User: What surface does the binder cover here? The target is a phage protein from Lactobacillaceae, possibly just one domain of it, and the binder is an 89-residue minibinder.

Target: MSKSEIFKKAWVLAKAGAVRFGGSSKDYFAASLKIVYAIPATFVLDVASSNHKPAWCARITGLDKRYGFKREFVNGGNGHWELADGVYNWGRGSKREYLIVSNGNAHVVYDDDVKLMFA

Starting binder: NKKKGLSDEEIDKLFDALIKVIDAYKKIAKQLGIDEDQLNMLKGLLNEAQDQGDIGFGIYSLETYKENNADKMSKAMIKLIDELIKALQ

Predicted starting complex, target first:
């Protein structure tokens, strides 16, 4: 989340505070910033997807003895997902990647790295 | 149980047939109260299993998706997933 987005959200929250509890938006802005800074950043995964071979994305939640990983498939998207912190597997057709998402950033890892993380 | 005696080509055609069923459902998804994004996810899961030539993995993925998301699915969507699993068995 950019600084501009953080400040916009904080102002929205501060205005709501003033409406609900009285006073001015300025009275709530510092507290509202602390609240918004505490919201975890997300990573936007945006990949090619088609009607013929739609993309899929899953959060890895553990190991599976037979099929490698326990997966929770991420709904929505058609190639576009907002991912909270976690470990993910996404694919399309024959393409597959594993990602670690942390604080709105992602980096590619391999299945062996993921297996070690959940061991 | 796996279907016994299927060649790699027959397994591929089985997945193709199920993918065509999903495509048909996409055309009437709104009328059935089915989320089109969920249908895209099913198609992606079947494409993945088809690429691996693995019926068991296909069943596992469908079961996992249903279990994780049943509270966000219409009855029609749950029924479709159950029929896809049955067709793979």
């Amino acid at each position: 989340m950019s600084k501009s987005e953080i400040f916009k959200k904080a102002w929205v929250l501060a205005k709501a505070g003033a409406v609900r509890f009285g006073g001015s938006s300025k009275d709530y802005f510092a507290a509202s910033l602390k609240i918004v800074y505490a919201i975890p950043a997300t990573f936007v995964l945006d990949v090619a997807s088609s009607n013929h071979k739609p993309a899929w994305c899953a959060r890895i939640t553990g190991l599976d003895k037979r099929y490698g990983f326990k997966r929770e498939f991420v709904n929505g998207g058609n190639g576009h997902w907002e991912l909270a912190d976690g470990v993910y597997n996404w694919g399309r057709g024959s393409k597959r990647e594993y990602l670690i998402v942390s604080n709105g950033n992602a980096h590619v890892v391999y299945d062996d790295d993921v297996k070690l993380m959940f061991a | 149980n796996k279907k016994k005696g299927l060649s790699d080509e027959e397994i591929d055609k089985l997945f193709d047939a199920l993918i065509k069923v999903i495509d048909a459902y996409k055309k009437i998804a709104k009328q059935l109260g089915i989320d089109e994004d969920q249908l895209n996810m099913l198609k992606g899961l079947l494409n993945e299993a088809q690429d691996q030539g693995d019926i068991g993995f296909g069943i596992y993925s469908l079961e996992t998706y249903k279990e994780n998301n049943a509270d966000k699915m219409s009855k029609a969507m749950i029924k479709l997933i159950d029929e896809l699993i049955k067709a793979l068995q």

Model: It covers a patch of strands carrying the target's W56, R71, F73 and R96, along with neighbouring loops that include N51 to P54, D64 and Y67. The binder meets this surface mainly through helices 2 and 3. All structures and binding outcomes here are computed, and none has been tested by experiment.

User: Each round modifies the best design so far, the parent sequence. In helix 2, E48 lies against the target's W56 and forms salt bridges with its R71 and R96. Is E48K predicted to outperform the parent sequence?

Model: No, it underperforms by a wide margin, with no reliable bound structure. Lysine brings positive charge next to the arginines, probably turning attraction into repulsion.

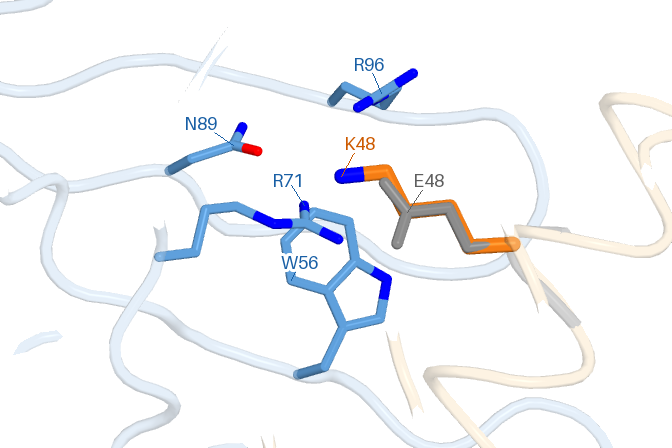
E48K overlaid on the parent's pose near target W56, R71 and R96, with the old side chain gray, the new one orange and target residues blue. Each close-up shows one of several predicted models, with close polar atoms joined by dashes; a bond that most other predictions lack is treated as absent in the text.

User: Y60, in helix 3, hydrogen-bonds to the target's D64 and rests against both it and Y67. Does Y60D strengthen or weaken the modelled complex?

Model: It weakens it severely, and the binder's placement becomes uncertain. Aspartate lacks the ring and the hydroxyl, and its charge likely repels the target's D64.

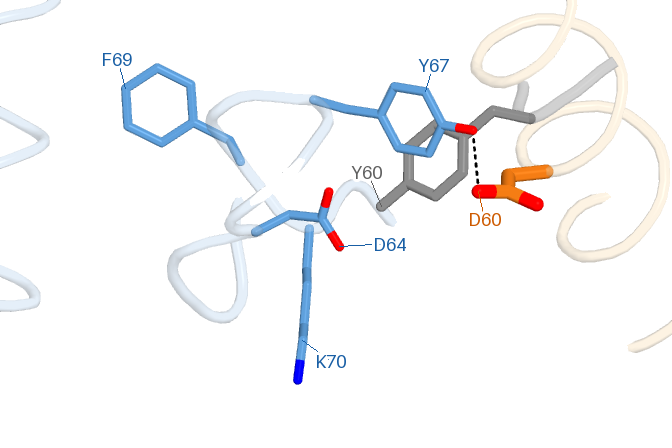
Y60D beside target D64, Y67, F69 and K70.

User: F57, also in helix 3, touches the target's Y67. Characterise the predicted outcome of F57W.

Model: Improved binding is predicted. Tryptophan keeps that contact and also reaches the target's R71, plausibly because its larger ring covers more surface. F57W enters the parent sequence.

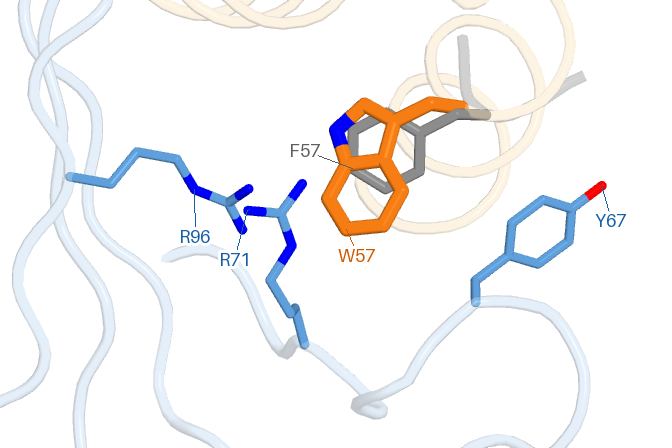
F57W with target Y67, R71 and R96.

User: A turn along that helix, S61 hydrogen-bonds to the target's R71. Does S61T leave computed binding unchanged?

Model: No, it goes up. Threonine retains the hydrogen bond and adds contact with the target's F73, presumably through its extra methyl group. The binder's Y65 loses its hydrogen bond to target N75, but S61T is carried forward alongside F57W.

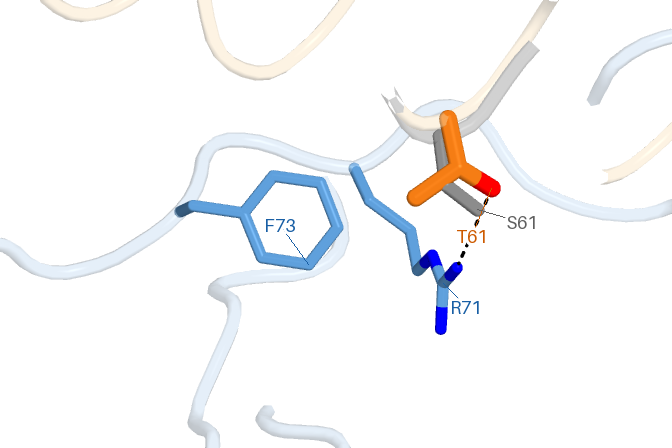
S61T next to target R71 and F73.

User: Q31, in helix 1, has no lasting contact with the target. Is Q31E expected to improve binding, or is it a liability?

Model: Neither, it is about neutral in the prediction. Glutamate finds no steady partner either, which probably explains the indifference. The parent sequence keeps Q31.

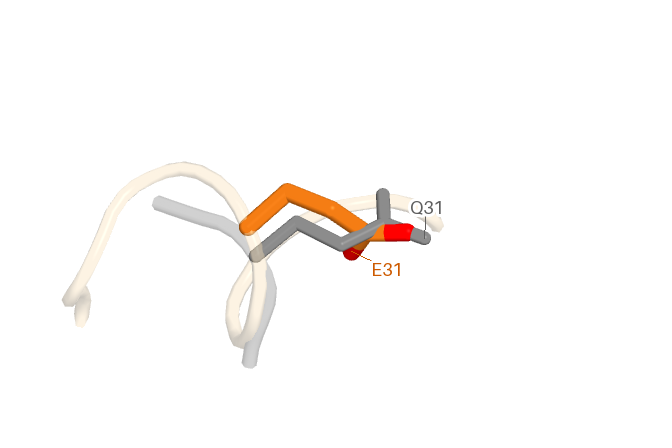
Q31E, with no target residue near enough to show.

User: L45, in helix 2, sits against the target's W56 and F73. Is predicted binding preserved, improved or reduced following L45Q?

Model: Greatly reduced, with no dependable docked arrangement. A polar amide is likely a poor replacement for leucine against these aromatic rings, since burying it costs its hydrogen bonds to water.

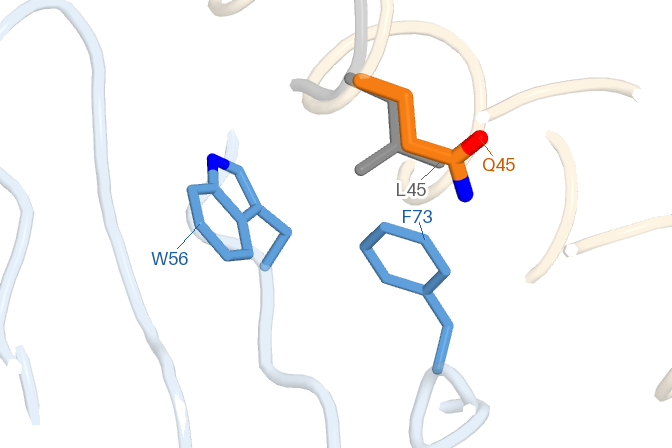
L45Q beside target W56 and F73.

User: The binder's W57 now touches target Y67 and R71. Does W57M outperform the parent sequence in the prediction?

Model: No, it underperforms. Methionine touches Y67 but not R71, and the binder's T61 loses its hydrogen bond to that arginine. A slim, flexible chain seems to fill this space less well than tryptophan, so W57 stays.

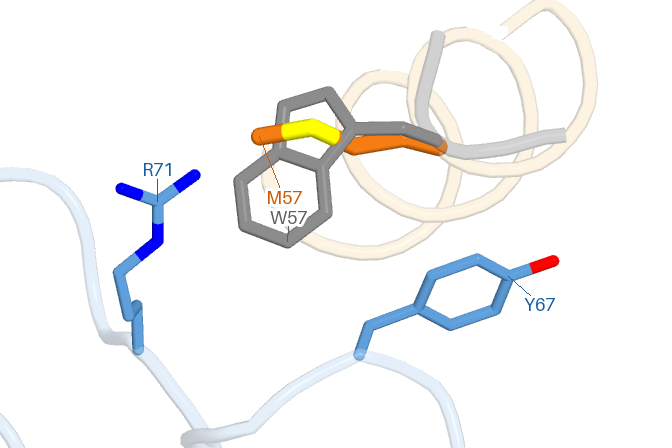
W57M near target Y67 and R71.

User: N47, in helix 2, currently leans on the target's K53, and W57 still meets its Y67 and R71. Does N47D+W57M strengthen or weaken the computed complex?

Model: It weakens it greatly. D47 keeps the contact and gains a salt bridge with K53, while the M57 contact and T61 hydrogen bond to R71 are again missing. The pair fares worse than W57M alone, suggesting that N47D adds a cost in this combination, though the contacts don't reveal why.

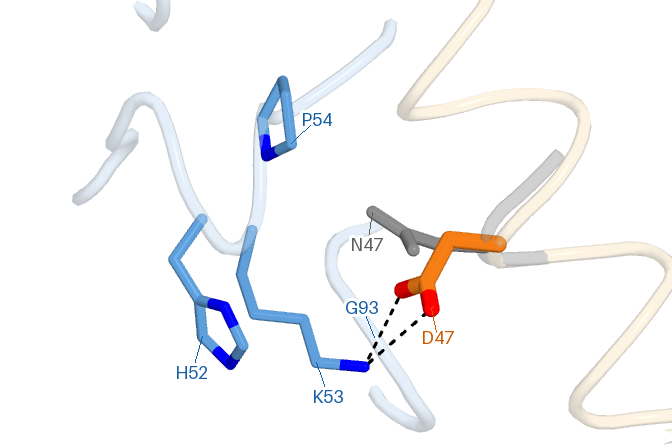
N47D among target H52, K53, P54 and G93.

User: In helix 2, N40 touches the target's P54, and L45 its W56 and F73. How would you characterise the prediction for N40D+L45I?

Model: Badly impaired binding is predicted, without a trustworthy pose. Aspartate adds charge beside a proline, and isoleucine branches closer to the backbone than leucine, which may spoil the fit. Either could be responsible, as neither is tested alone.

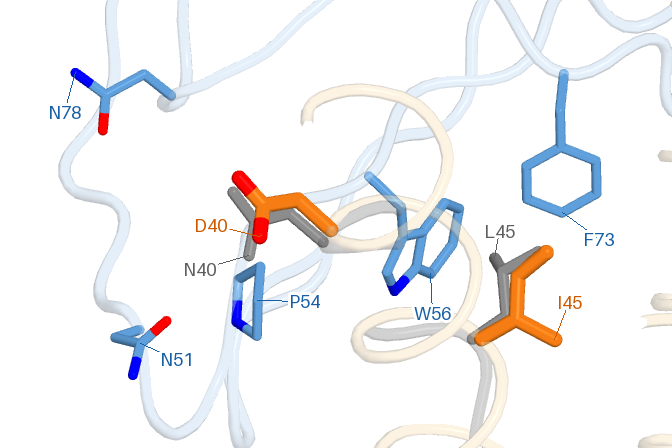
N40D+L45I with target N51, P54, W56, F73 and N78.

User: Q38 is in helix 2 but makes no persistent target contact. Does Q38K leave predicted binding unchanged?

Model: Yes, essentially unchanged. Lysine doesn't engage the target either, so its charge probably matters little here. The parent sequence retains Q38.

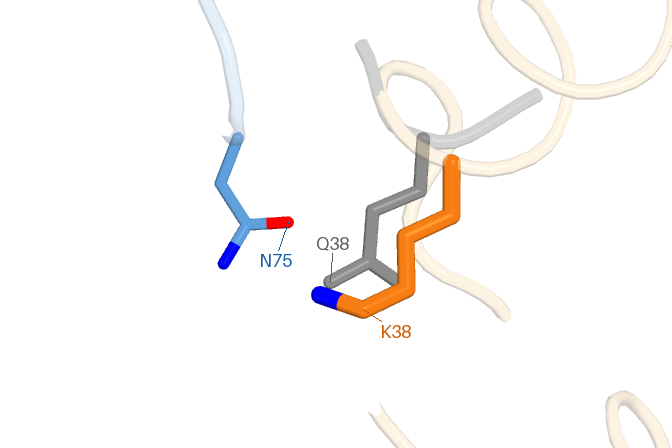
Q38K in the vicinity of target N75.

User: K43, in helix 2, hydrogen-bonds to the backbone of target N51 and lies along its H52 and P54. The binder's adjacent G44 just grazes target P54 and W56. Does K43Y+G44M improve modelled binding, or is it a liability?

Model: It's a major liability, and no convincing complex emerges. Tyrosine removes the amine that bonds to the loop, while methionine may crowd a spot where glycine allows a close approach. This round can't separate those effects.

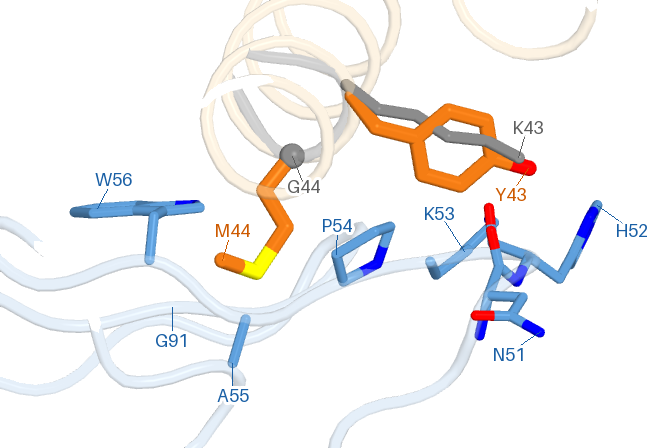
K43Y+G44M overlaid on the parent's pose, around target N51 to W56 and G91.

User: In helix 3, T61 hydrogen-bonds to target R71 and touches F73. The binder's N68 contacts target E72 and hydrogen-bonds to the F73 backbone. Is computed binding preserved, improved or reduced with T61Y+N68I?

Model: Sharply reduced, with the binding mode left in doubt. Tyrosine may be too large for a place that accepts serine and threonine, and isoleucine's side chain cannot hydrogen-bond. The loss could come from either or both.

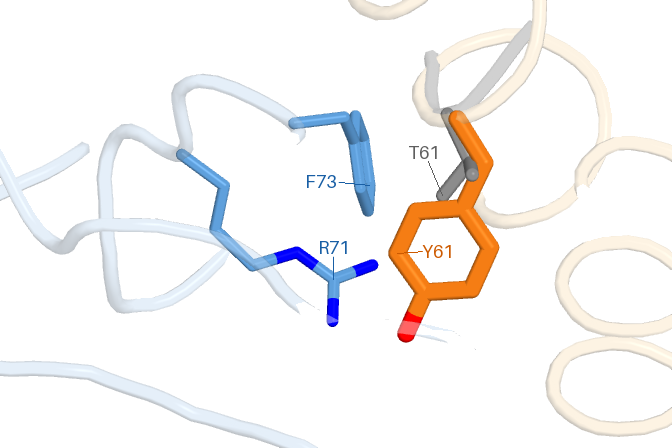
T61Y overlaid on the parent's pose beside target R71 and F73.

User: Back to the binder's L45, against target W56 and F73. Is L45F expected to outperform the parent sequence?

Model: No, it falls far short. Phenylalanine still touches both rings, and the binder's Y60 gains a hydrogen bond to the backbone of target F69. However, the binder loses the salt bridge from its D51 to target R96 and the hydrogen bond from its T61 to target R71. The bulkier side chain may shift how the helices sit.

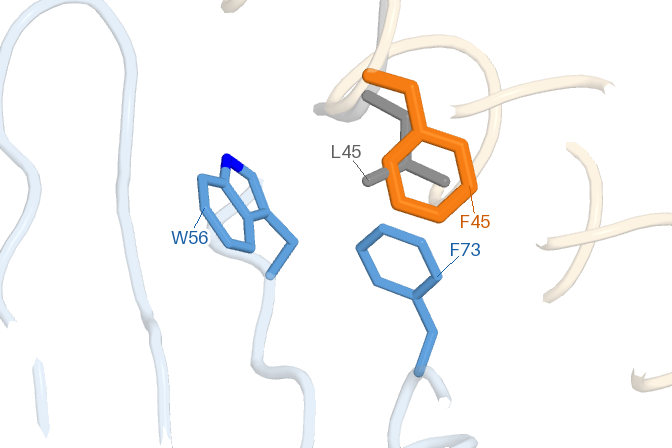
L45F against target W56 and F73.

User: With L45 on target W56 and F73, and W57 on target Y67 and R71, does L45F+W57L strengthen or weaken the predicted complex?

Model: It weakens it greatly. F45 touches only F73, and L57 only Y67. The binder's K26 and Y65 gain hydrogen bonds to target N51 and N75, respectively, and its M41 reaches F73. Meanwhile its T64 and N68 lose their hold on F73. L45F is already very costly alone, so the share due to W57L is unclear.

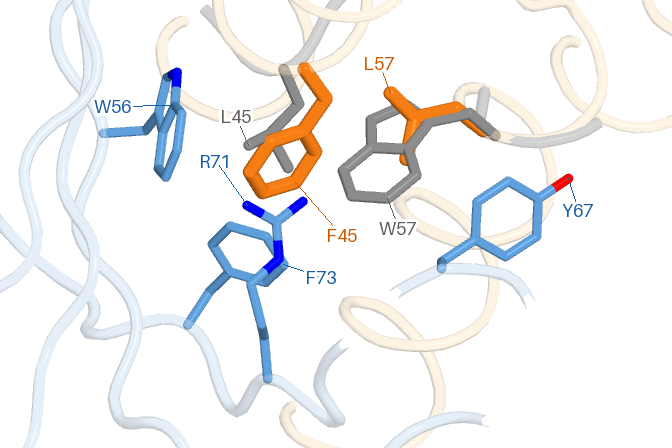
L45F+W57L with target W56, Y67, R71 and F73.

User: The binder's G44 only brushes target P54 and W56. Characterise the computed outcome of G44L.

Model: Heavily impaired binding is predicted, and no pose can be trusted. Together with the round containing G44M, this suggests that helix 2 runs too close to the target here to fit a large side chain.

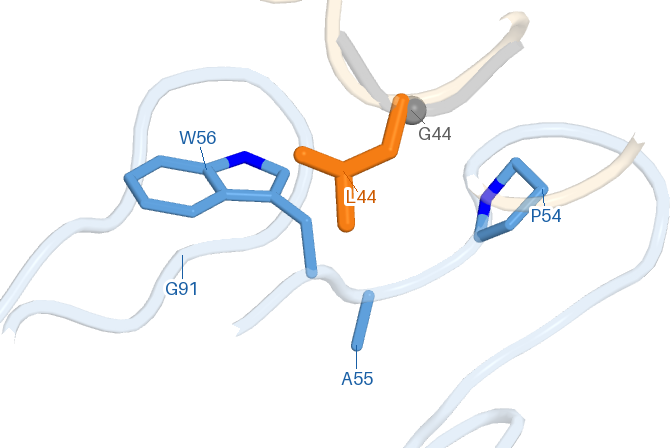
G44L overlaid on the parent's pose near target P54, A55, W56 and G91.

User: K26, in helix 1, now makes only glancing contact with target N51, as does Q52, in helix 2, with target R96. Does K26R+Q52E leave predicted binding unchanged?

Model: No, it goes up, and both join the parent sequence. R26 lies against N51 and hydrogen-bonds to its backbone, while E52 forms a salt bridge with R96. The binder's N40 gains a hydrogen bond to target N51, and its K43 and N69 gain them to the backbones of target H52 and F73, respectively. In exchange, E48 loses its salt bridge to target R96, W57 its contact with target R71, and T61 its hydrogen bond to R71. Arginine's reach and glutamate's charge could both help, but neither can be credited alone.

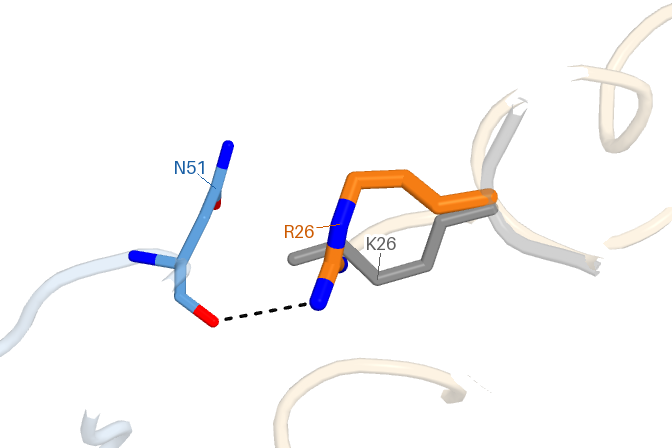
K26R beside target N51.

User: Which design is best overall?

Model: K26R+Q52E+F57W+S61T, which is predicted to bind far better than the starting design and has a confidently modelled interface.

Final binder: NKKKGLSDEEIDKLFDALIKVIDAYRKIAKQLGIDEDQLNMLKGLLNEAQDEGDIGWGIYTLETYKENNADKMSKAMIKLIDELIKALQ

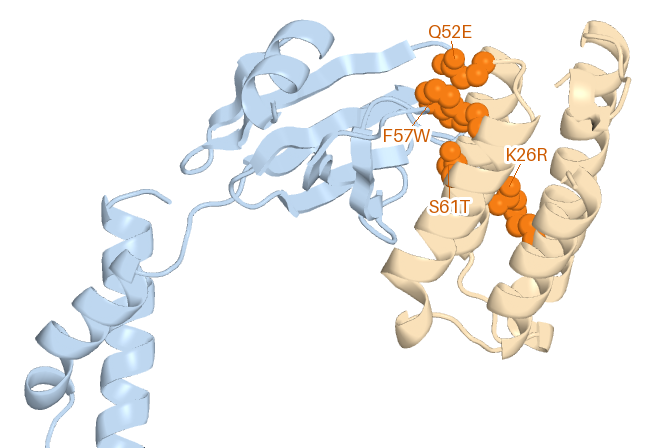
The whole final complex, with the target pale blue, the binder pale orange and side chains that differ from the start as orange spheres.

User: What does this target want from a binder?

Model: The predictions favor a close fit over the target's W56 and F73, with leucine at binder position 45, glycine at 44 and a compact threonine at 61. The target's D64 and Y67 loop suits aromatic side chains, namely tyrosine at 60 and tryptophan at 57. Its R71 and R96 suit acidic partners, with E48 bridging to the former and D51 and E52 to the latter in the final model. At the edges, the binder's R26, N40 and K43 hydrogen-bond to the target's N51 loop, and its N68 and N69 to the F73 backbone, though none of these is tested singly.

The predictions argue against positive charge at binder position 48, aspartate at 60, bulk at 44, methionine at 57, and either a polar or a larger aromatic residue at 45. Charge changes at 31 and 38, which lack steady target contacts, make little difference. A new salt bridge is no guarantee either, as the round with N47D shows, so each contact is best judged within the whole predicted interface.